# Binder side chains at the surface of a SnoaL-like protein

The target was a bacterial SnoaL-like domain-containing protein.

Target sequence: MDELQALIERQRIVDLITELFVSTDRRDWPAVIGCFTPKVQFDMSSLGGAPPAEVAATEIVAGWERGLAPLAAVHHQAGNFQVRLRGDEADVHCYAIASHYLPNPTGRNTRVFVGSYDLGLRAEAGRWRIHAFRFNAKYVEGNLELEKAAAGS

Starting binder: MRVLLEESRAKTAEQRIEAMREIIRELEEDPRGRLEIMRTPFGGSIVQIFVDGRPYPTVVLGPLPPESEEERRALEELDRRLEELARRR

Folding the sequences together gives this model.
Amino acid sequence: MDELQALIERQRIVDLITELFVSTDRRDWPAVIGCFTPKVQFDMSSLGGAPPAEVAATEIVAGWERGLAPLAAVHHQAGNFQVRLRGDEADVHCYAIASHYLPNPTGRNTRVFVGSYDLGLRAEAGRWRIHAFRFNAKYVEGNLELEKAAAGS
Amino acid sequence: MRVLLEESRAKTAEQRIEAMREIIRELEEDPRGRLEIMRTPFGGSIVQIFVDGRPYPTVVLGPLPPESEEERRALEELDRRLEELARRR
Repeated sequence: MDELQALIERQRIVDLITELFVSTDRRDWPAVIGCFTPKVQFDMSSLGGAPPAEVAATEIVAGWERGLAPLAAVHHQAGNFQVRLRGDEADVHCYAIASHYLPNPTGRNTRVFVGSYDLGLRAEAGRWRIHAFRFNAKYVEGNLELEKAAAGS
Repeated sequence: MRVLLEESRAKTAEQRIEAMREIIRELEEDPRGRLEIMRTPFGGSIVQIFVDGRPYPTVVLGPLPPESEEERRALEELDRRLEELARRR
């Protein structure tokens, strides 16, 4: 792979990760599913998930659909991308901040997740897809009980 | 409260039970203690403790399956007591 093609593939990888977060925030679940391989090495244990395991992409996204449904808005911001390209495979480390917003009578309307992702990607049929997904939570701040606070009004 | 930071490292239900009993008792005995819980969609919890309005760092409590009926009952009791503390406002 020449240097120009490597730059193009690096941008395509960042574009895929951008699509993941933008589509999640738009609740475009078919687009979110399309960012993954059918089975994913999945690790959300830093936010209280199960130990790392292989999970179907459809199951991952169904869980996100249910968990994010009550929120008025979700915003993911990613940056500080470190891409390690190895032919048709890539590893990415990036920073992320995710904000959940749900107005409620307490006036404490947000919950913020700060941390990083470690992502494994593979090129399949000319498209990059995520086959390994880990979030590394650094801290969570705000109103952990947004949904309860909104319901108890 | 520093015990909760160490308890995010519990590897077994027994370790979780031992550590949580002490912390929950301490909070139950202090009427200024309260907490918030987020249940994760994958079976765990994120907890934040407040004492006299001062927040402590969040703690992640991943799922740890019990190895006995005794441990199952203990974890259920601790979870109930944790929810009761979370209802204090």

All structures and binding effects described here were computed, and experiments might show something different.

## The binder's strands and N-terminal loop

The first design, M38Y, was predicted to improve binding and became the parent sequence. In the binder's first strand, methionine had rested against target R111, F113 and L144, and tyrosine kept the same partners. A flat aromatic ring may suit this patch better than a flexible chain, since it can lie against both arginine and hydrophobic groups. Binder P41 also gained contact with target G67.

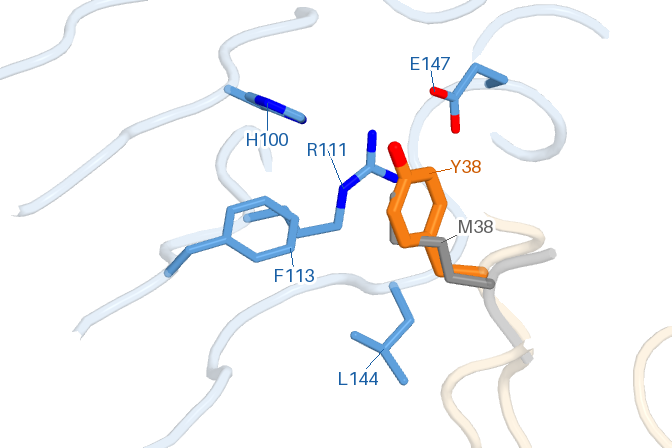
M38Y beside target R111, F113 and L144, with the old side chain in gray, the new one in orange and target residues in blue. Only one of the repeated predictions is pictured each time, with dashes for its possible hydrogen bonds; some don't hold up in repeat predictions, and the text doesn't count them.

P41E/V60I was predicted to impair binding severely and was dropped. Binder P41, in a loop, had touched target G67, while V60, in the third strand, had leaned on target L47. The model could not place the variant with confidence. Losing proline's rigidity, adding a charge or crowding the strand could each have contributed.

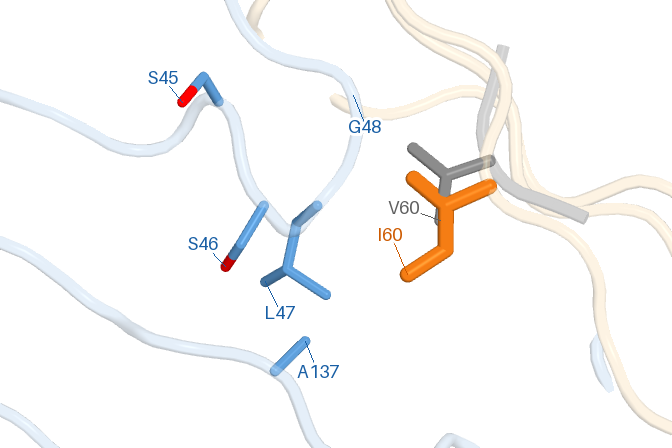
V60I near target S45, S46, L47 and G48.

With L5I/P57D, predicted binding improved greatly, and both swaps were carried forward. L5, in the binder's N-terminal loop, had made no lasting contact, but I5 nestled against target A137 and K138 and formed a backbone-to-backbone hydrogen bond with K138. Binder L4 now reached target Y139 and binder Q48 hydrogen-bonded to the backbone of target V140, although binder E36 stopped packing against target L144. Position 57, in the third strand, had no persistent partner before or after. Isoleucine favors an extended backbone and may have helped align the loop with the target's strand, but neither swap was tested alone.

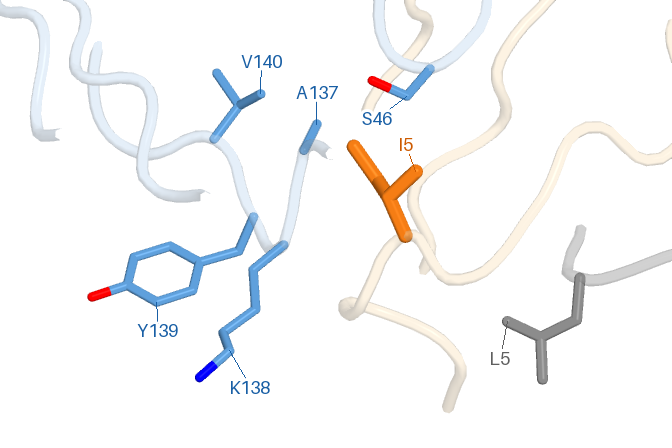
L5I near target A137, K138 and Y139, with the old binder superimposed on the new pose.

## Around target G48 and E145

G44R was predicted to impair binding sharply, so the parent sequence stayed. The glycine, in the binder's second strand, had made a backbone-to-backbone hydrogen bond with target G48, whereas the arginine variant had no reliable bound arrangement. Backbones that approach this closely probably leave little room for a side chain.

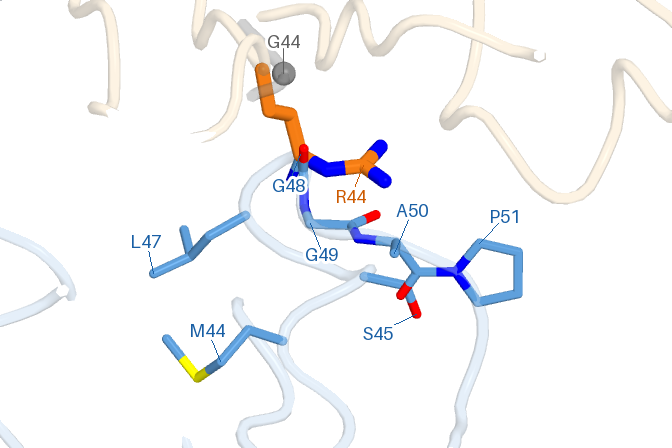
G44R near target L47, G48 and G49, with the variant superimposed on the parent's pose.

The next design, L35H, was predicted to impair binding and was set aside. Leucine and histidine alike only grazed target E145 from the binder's first strand, so the contacts did not explain the loss.

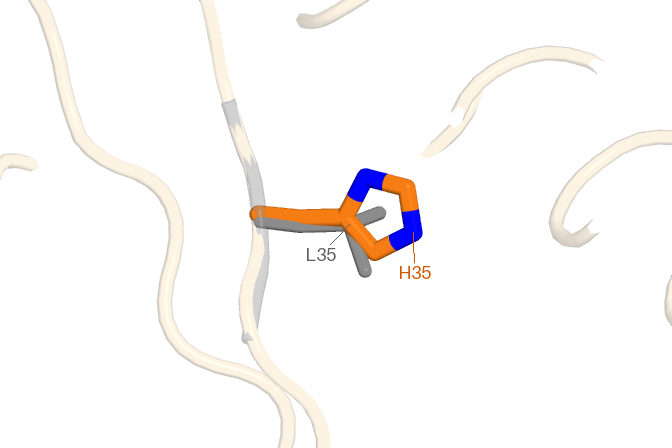
L35H, with no target residue near enough to be drawn.

Predicted binding was also impaired by L61D, which was not kept. This position in the binder's third strand merely brushed target G48 with either residue. Aspartate is a poor strand former, and replacing a hydrophobic side chain with a charge may have unsettled the binder itself.

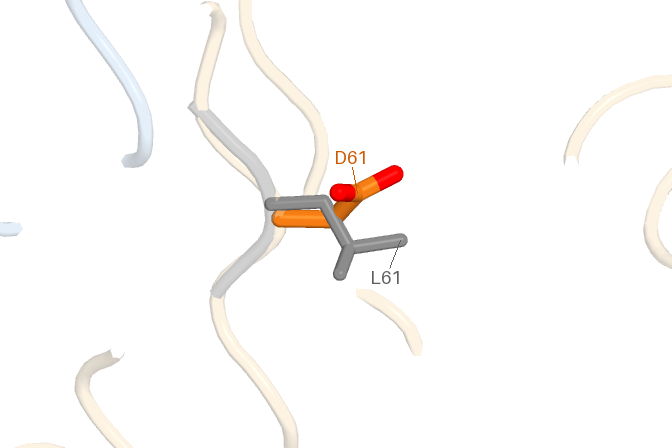
L61D, with no target residue within drawing range.

E36R/G44T was predicted to impair binding heavily and was discarded. In the binder's first strand, E36 had formed a salt bridge with target R108, hydrogen-bonded to the backbone of L144 and lain against E145. Binder G44 had supplied the backbone bond to target G48. No dependable complex emerged for the variant. Arginine might repel R108 and threonine might crowd the backbone pairing, but their effects could not be separated.

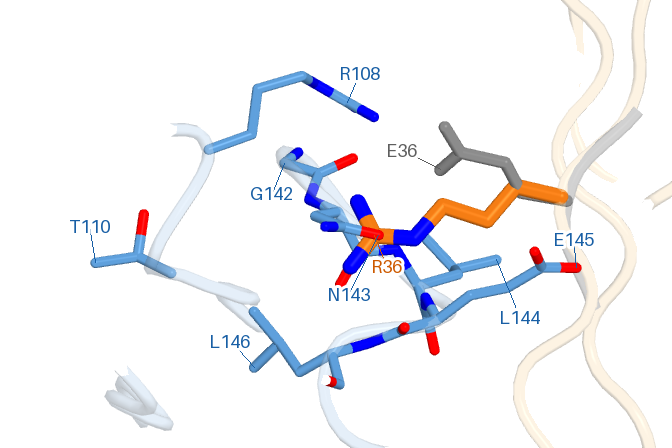
E36R near target R108, L144 and E145, with the variant overlaid on the parent's pose.

For V60F/E83L, the prediction was strongly impaired binding, and the parent sequence was retained. Binder V60 had by now only skimmed the target loop from S45 to G48, while E83, in the binder's second helix, had formed a salt bridge with target K148. The variant's placement was uncertain. Phenylalanine may have been too large beside the loop, and leucine cannot form a salt bridge, so either swap could have been costly.

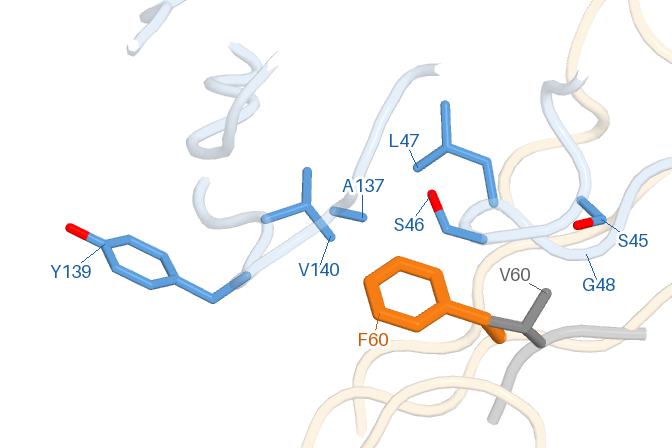
V60F near target S45, S46, L47 and G48.

G44N was predicted to impair binding by a wide margin and was rejected. Where binder G44 had bonded to the backbone of target G48, asparagine left the model without a trustworthy complex. Arginine, threonine and asparagine differ in size and charge, yet every design carrying one here fared badly, suggesting that glycine's lack of a side chain was what mattered.

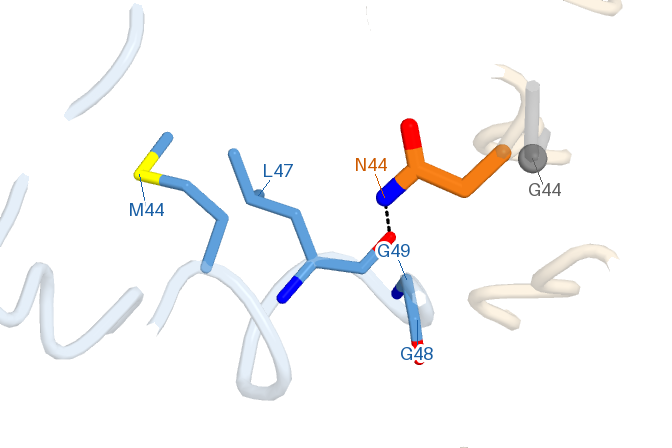
G44N beside target M44, L47, G48 and G49.

## The second helix and the loop contacts

A86F was predicted to impair binding and was not adopted. In the binder's second helix, alanine had scarcely reached target E145, while phenylalanine pressed against both E145 and K148. Binder F42 gained contact with target L47, but the salt bridge between binder E83 and target K148 disappeared. A hydrophobic ring among charged residues was probably a poor exchange for that ion pair.

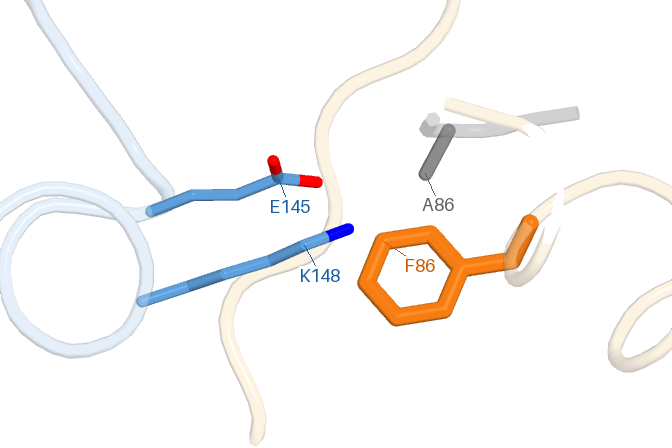
A86F next to target E145 and K148.

P41L impaired predicted binding, leaving the parent sequence unchanged. The binder's proline had touched target G67, and leucine reached both G67 and W64. The added hydrophobic contact may have been worth less than the restraint that proline placed on the loop.

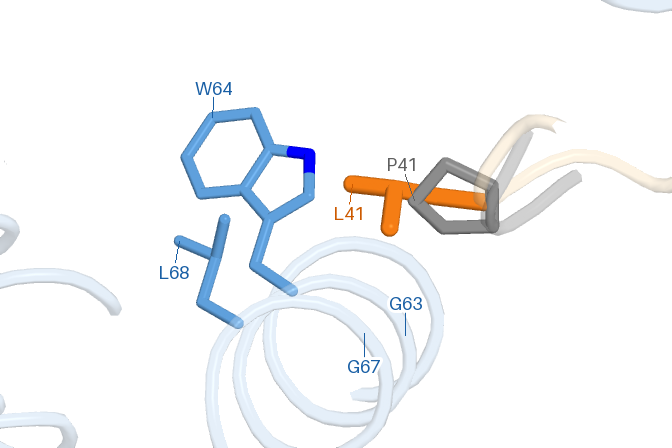
P41L near target G63, W64 and G67.

The model likewise predicted impaired binding for L4M, and leucine was kept. In the binder's N-terminal loop, L4 had rested on target Y139, while methionine extended to K138 as well. The more flexible chain may have fitted less snugly despite its longer reach.

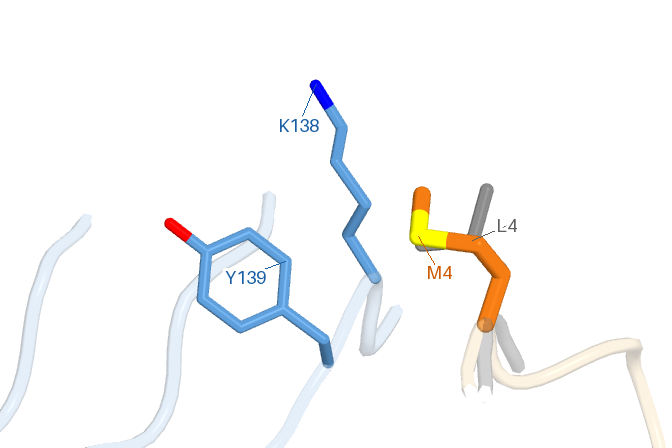
L4M beside target K138 and Y139.

## The first two strands and their neighboring loops

On its own, E36T was predicted to impair binding drastically and went no further. The binder's glutamate had engaged target R108, the L144 backbone and E145, but the threonine variant could not be positioned reliably. Threonine is short and neutral, and the arginine tried earlier is positive. Both results fit a need for a negative charge that can reach R108, though only this design isolated the position.

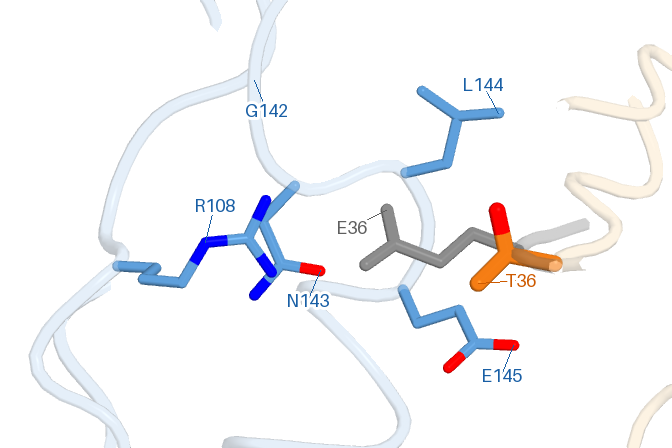
E36T near target R108, L144 and E145.

F42W was predicted to impair binding and was passed over. From its loop, the binder's phenylalanine had settled against target F42, M44, G49 and W64. Tryptophan kept M44 and G49 and gained both packing and a hydrogen bond to the backbone at target L47, but lost target F42 and W64. The larger ring apparently could not sit in the same way between those aromatic partners.

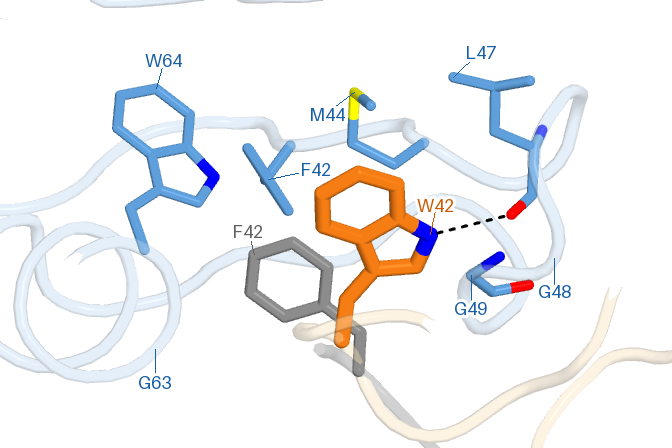
F42W among target F42, M44, L47, G49 and W64.

The swap V47Y was predicted to improve binding and entered the parent sequence. Neither valine nor tyrosine at this position in the binder's second strand held a consistent contact with the target. The contacts therefore left the gain unexplained, although an effect on the binder's own fold was possible.

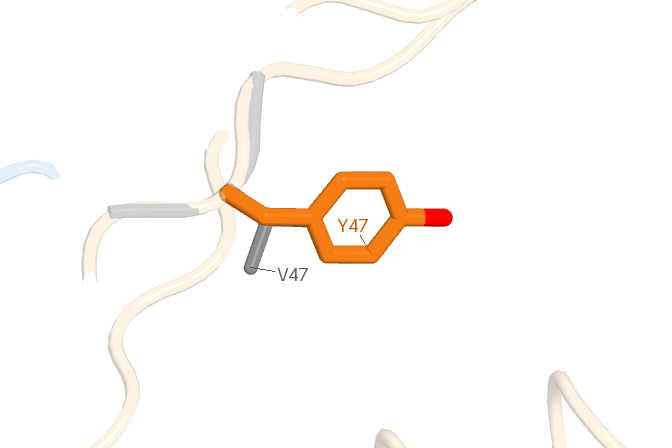
V47Y, with no target residue close enough to appear.

I5F/P41R was predicted to impair binding substantially and was not carried forward. Binder I5 had lain along target A137, K138 and Y139 with its backbone bond to K138, and binder P41 had met target G67. The variant yielded no convincing complex. A bulky ring could have disturbed the backbone pairing, or the loss of proline could have loosened the loop.

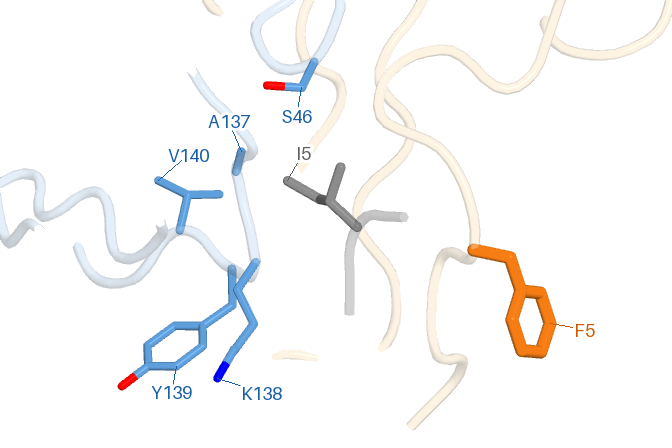
I5F near target A137, K138 and Y139, with the variant superimposed on the parent's pose.

P41L, now made in the parent sequence containing Y47, was predicted to impair binding severely and was again dropped. The binder's proline had contacted target G67, and this time the leucine variant had no well-defined placement. Why the penalty grew was unclear, but every design that replaced this proline fared worse, consistent with a role in shaping the loop.

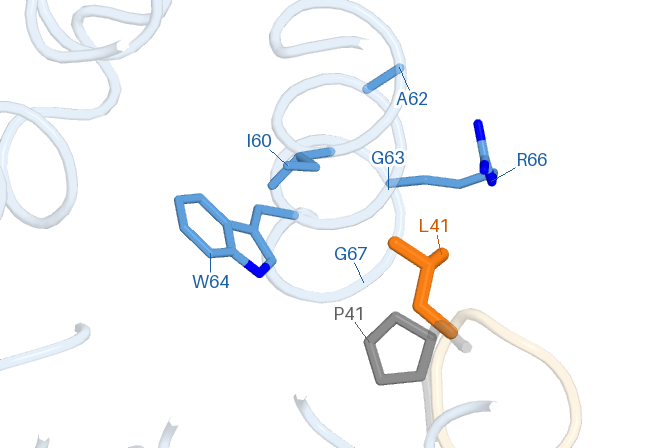
P41L near target G63, W64 and G67, with the variant overlaid on the parent's pose.

## The interface as a whole

The best design carried L5I/M38Y/V47Y/P57D. Its predicted binding was far better than that of the starting binder, and its interface was modelled with confidence.

Final binder: MRVLIEESRAKTAEQRIEAMREIIRELEEDPRGRLEIYRTPFGGSIYQIFVDGRPYDTVVLGPLPPESEEERRALEELDRRLEELARRR

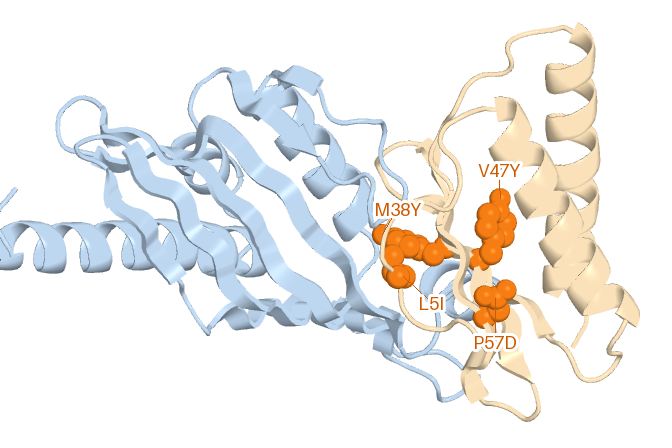
The final complex, with the target in pale blue, the binder in pale orange and side chains that differ from the start as orange spheres.

The predictions favor a binder that combines backbone hydrogen bonds with closely fitted side chains. Near the target's G48 loop and W64, they favor glycine at binder position 44, proline at 41 and phenylalanine at 42. At target R111, F113 and L144, they prefer tyrosine to methionine at binder position 38. Along target A137 to Y139, they favor the binder's L4 and I5, although I5 was introduced only together with D57. Binder E36 and E83 supply the negative charges that meet target R108 and K148, with firmer evidence for E36.

Binder I37, I46, Q48 and P63 also contacted the target but were never varied. Away from direct packing, the predictions favor tyrosine at binder position 47 and leucine at 35 and 61. They argue against a side chain at 44, replacing P41, removing the charge at 36, and adding bulk at 42 or 86, where new contacts came at the expense of existing ones.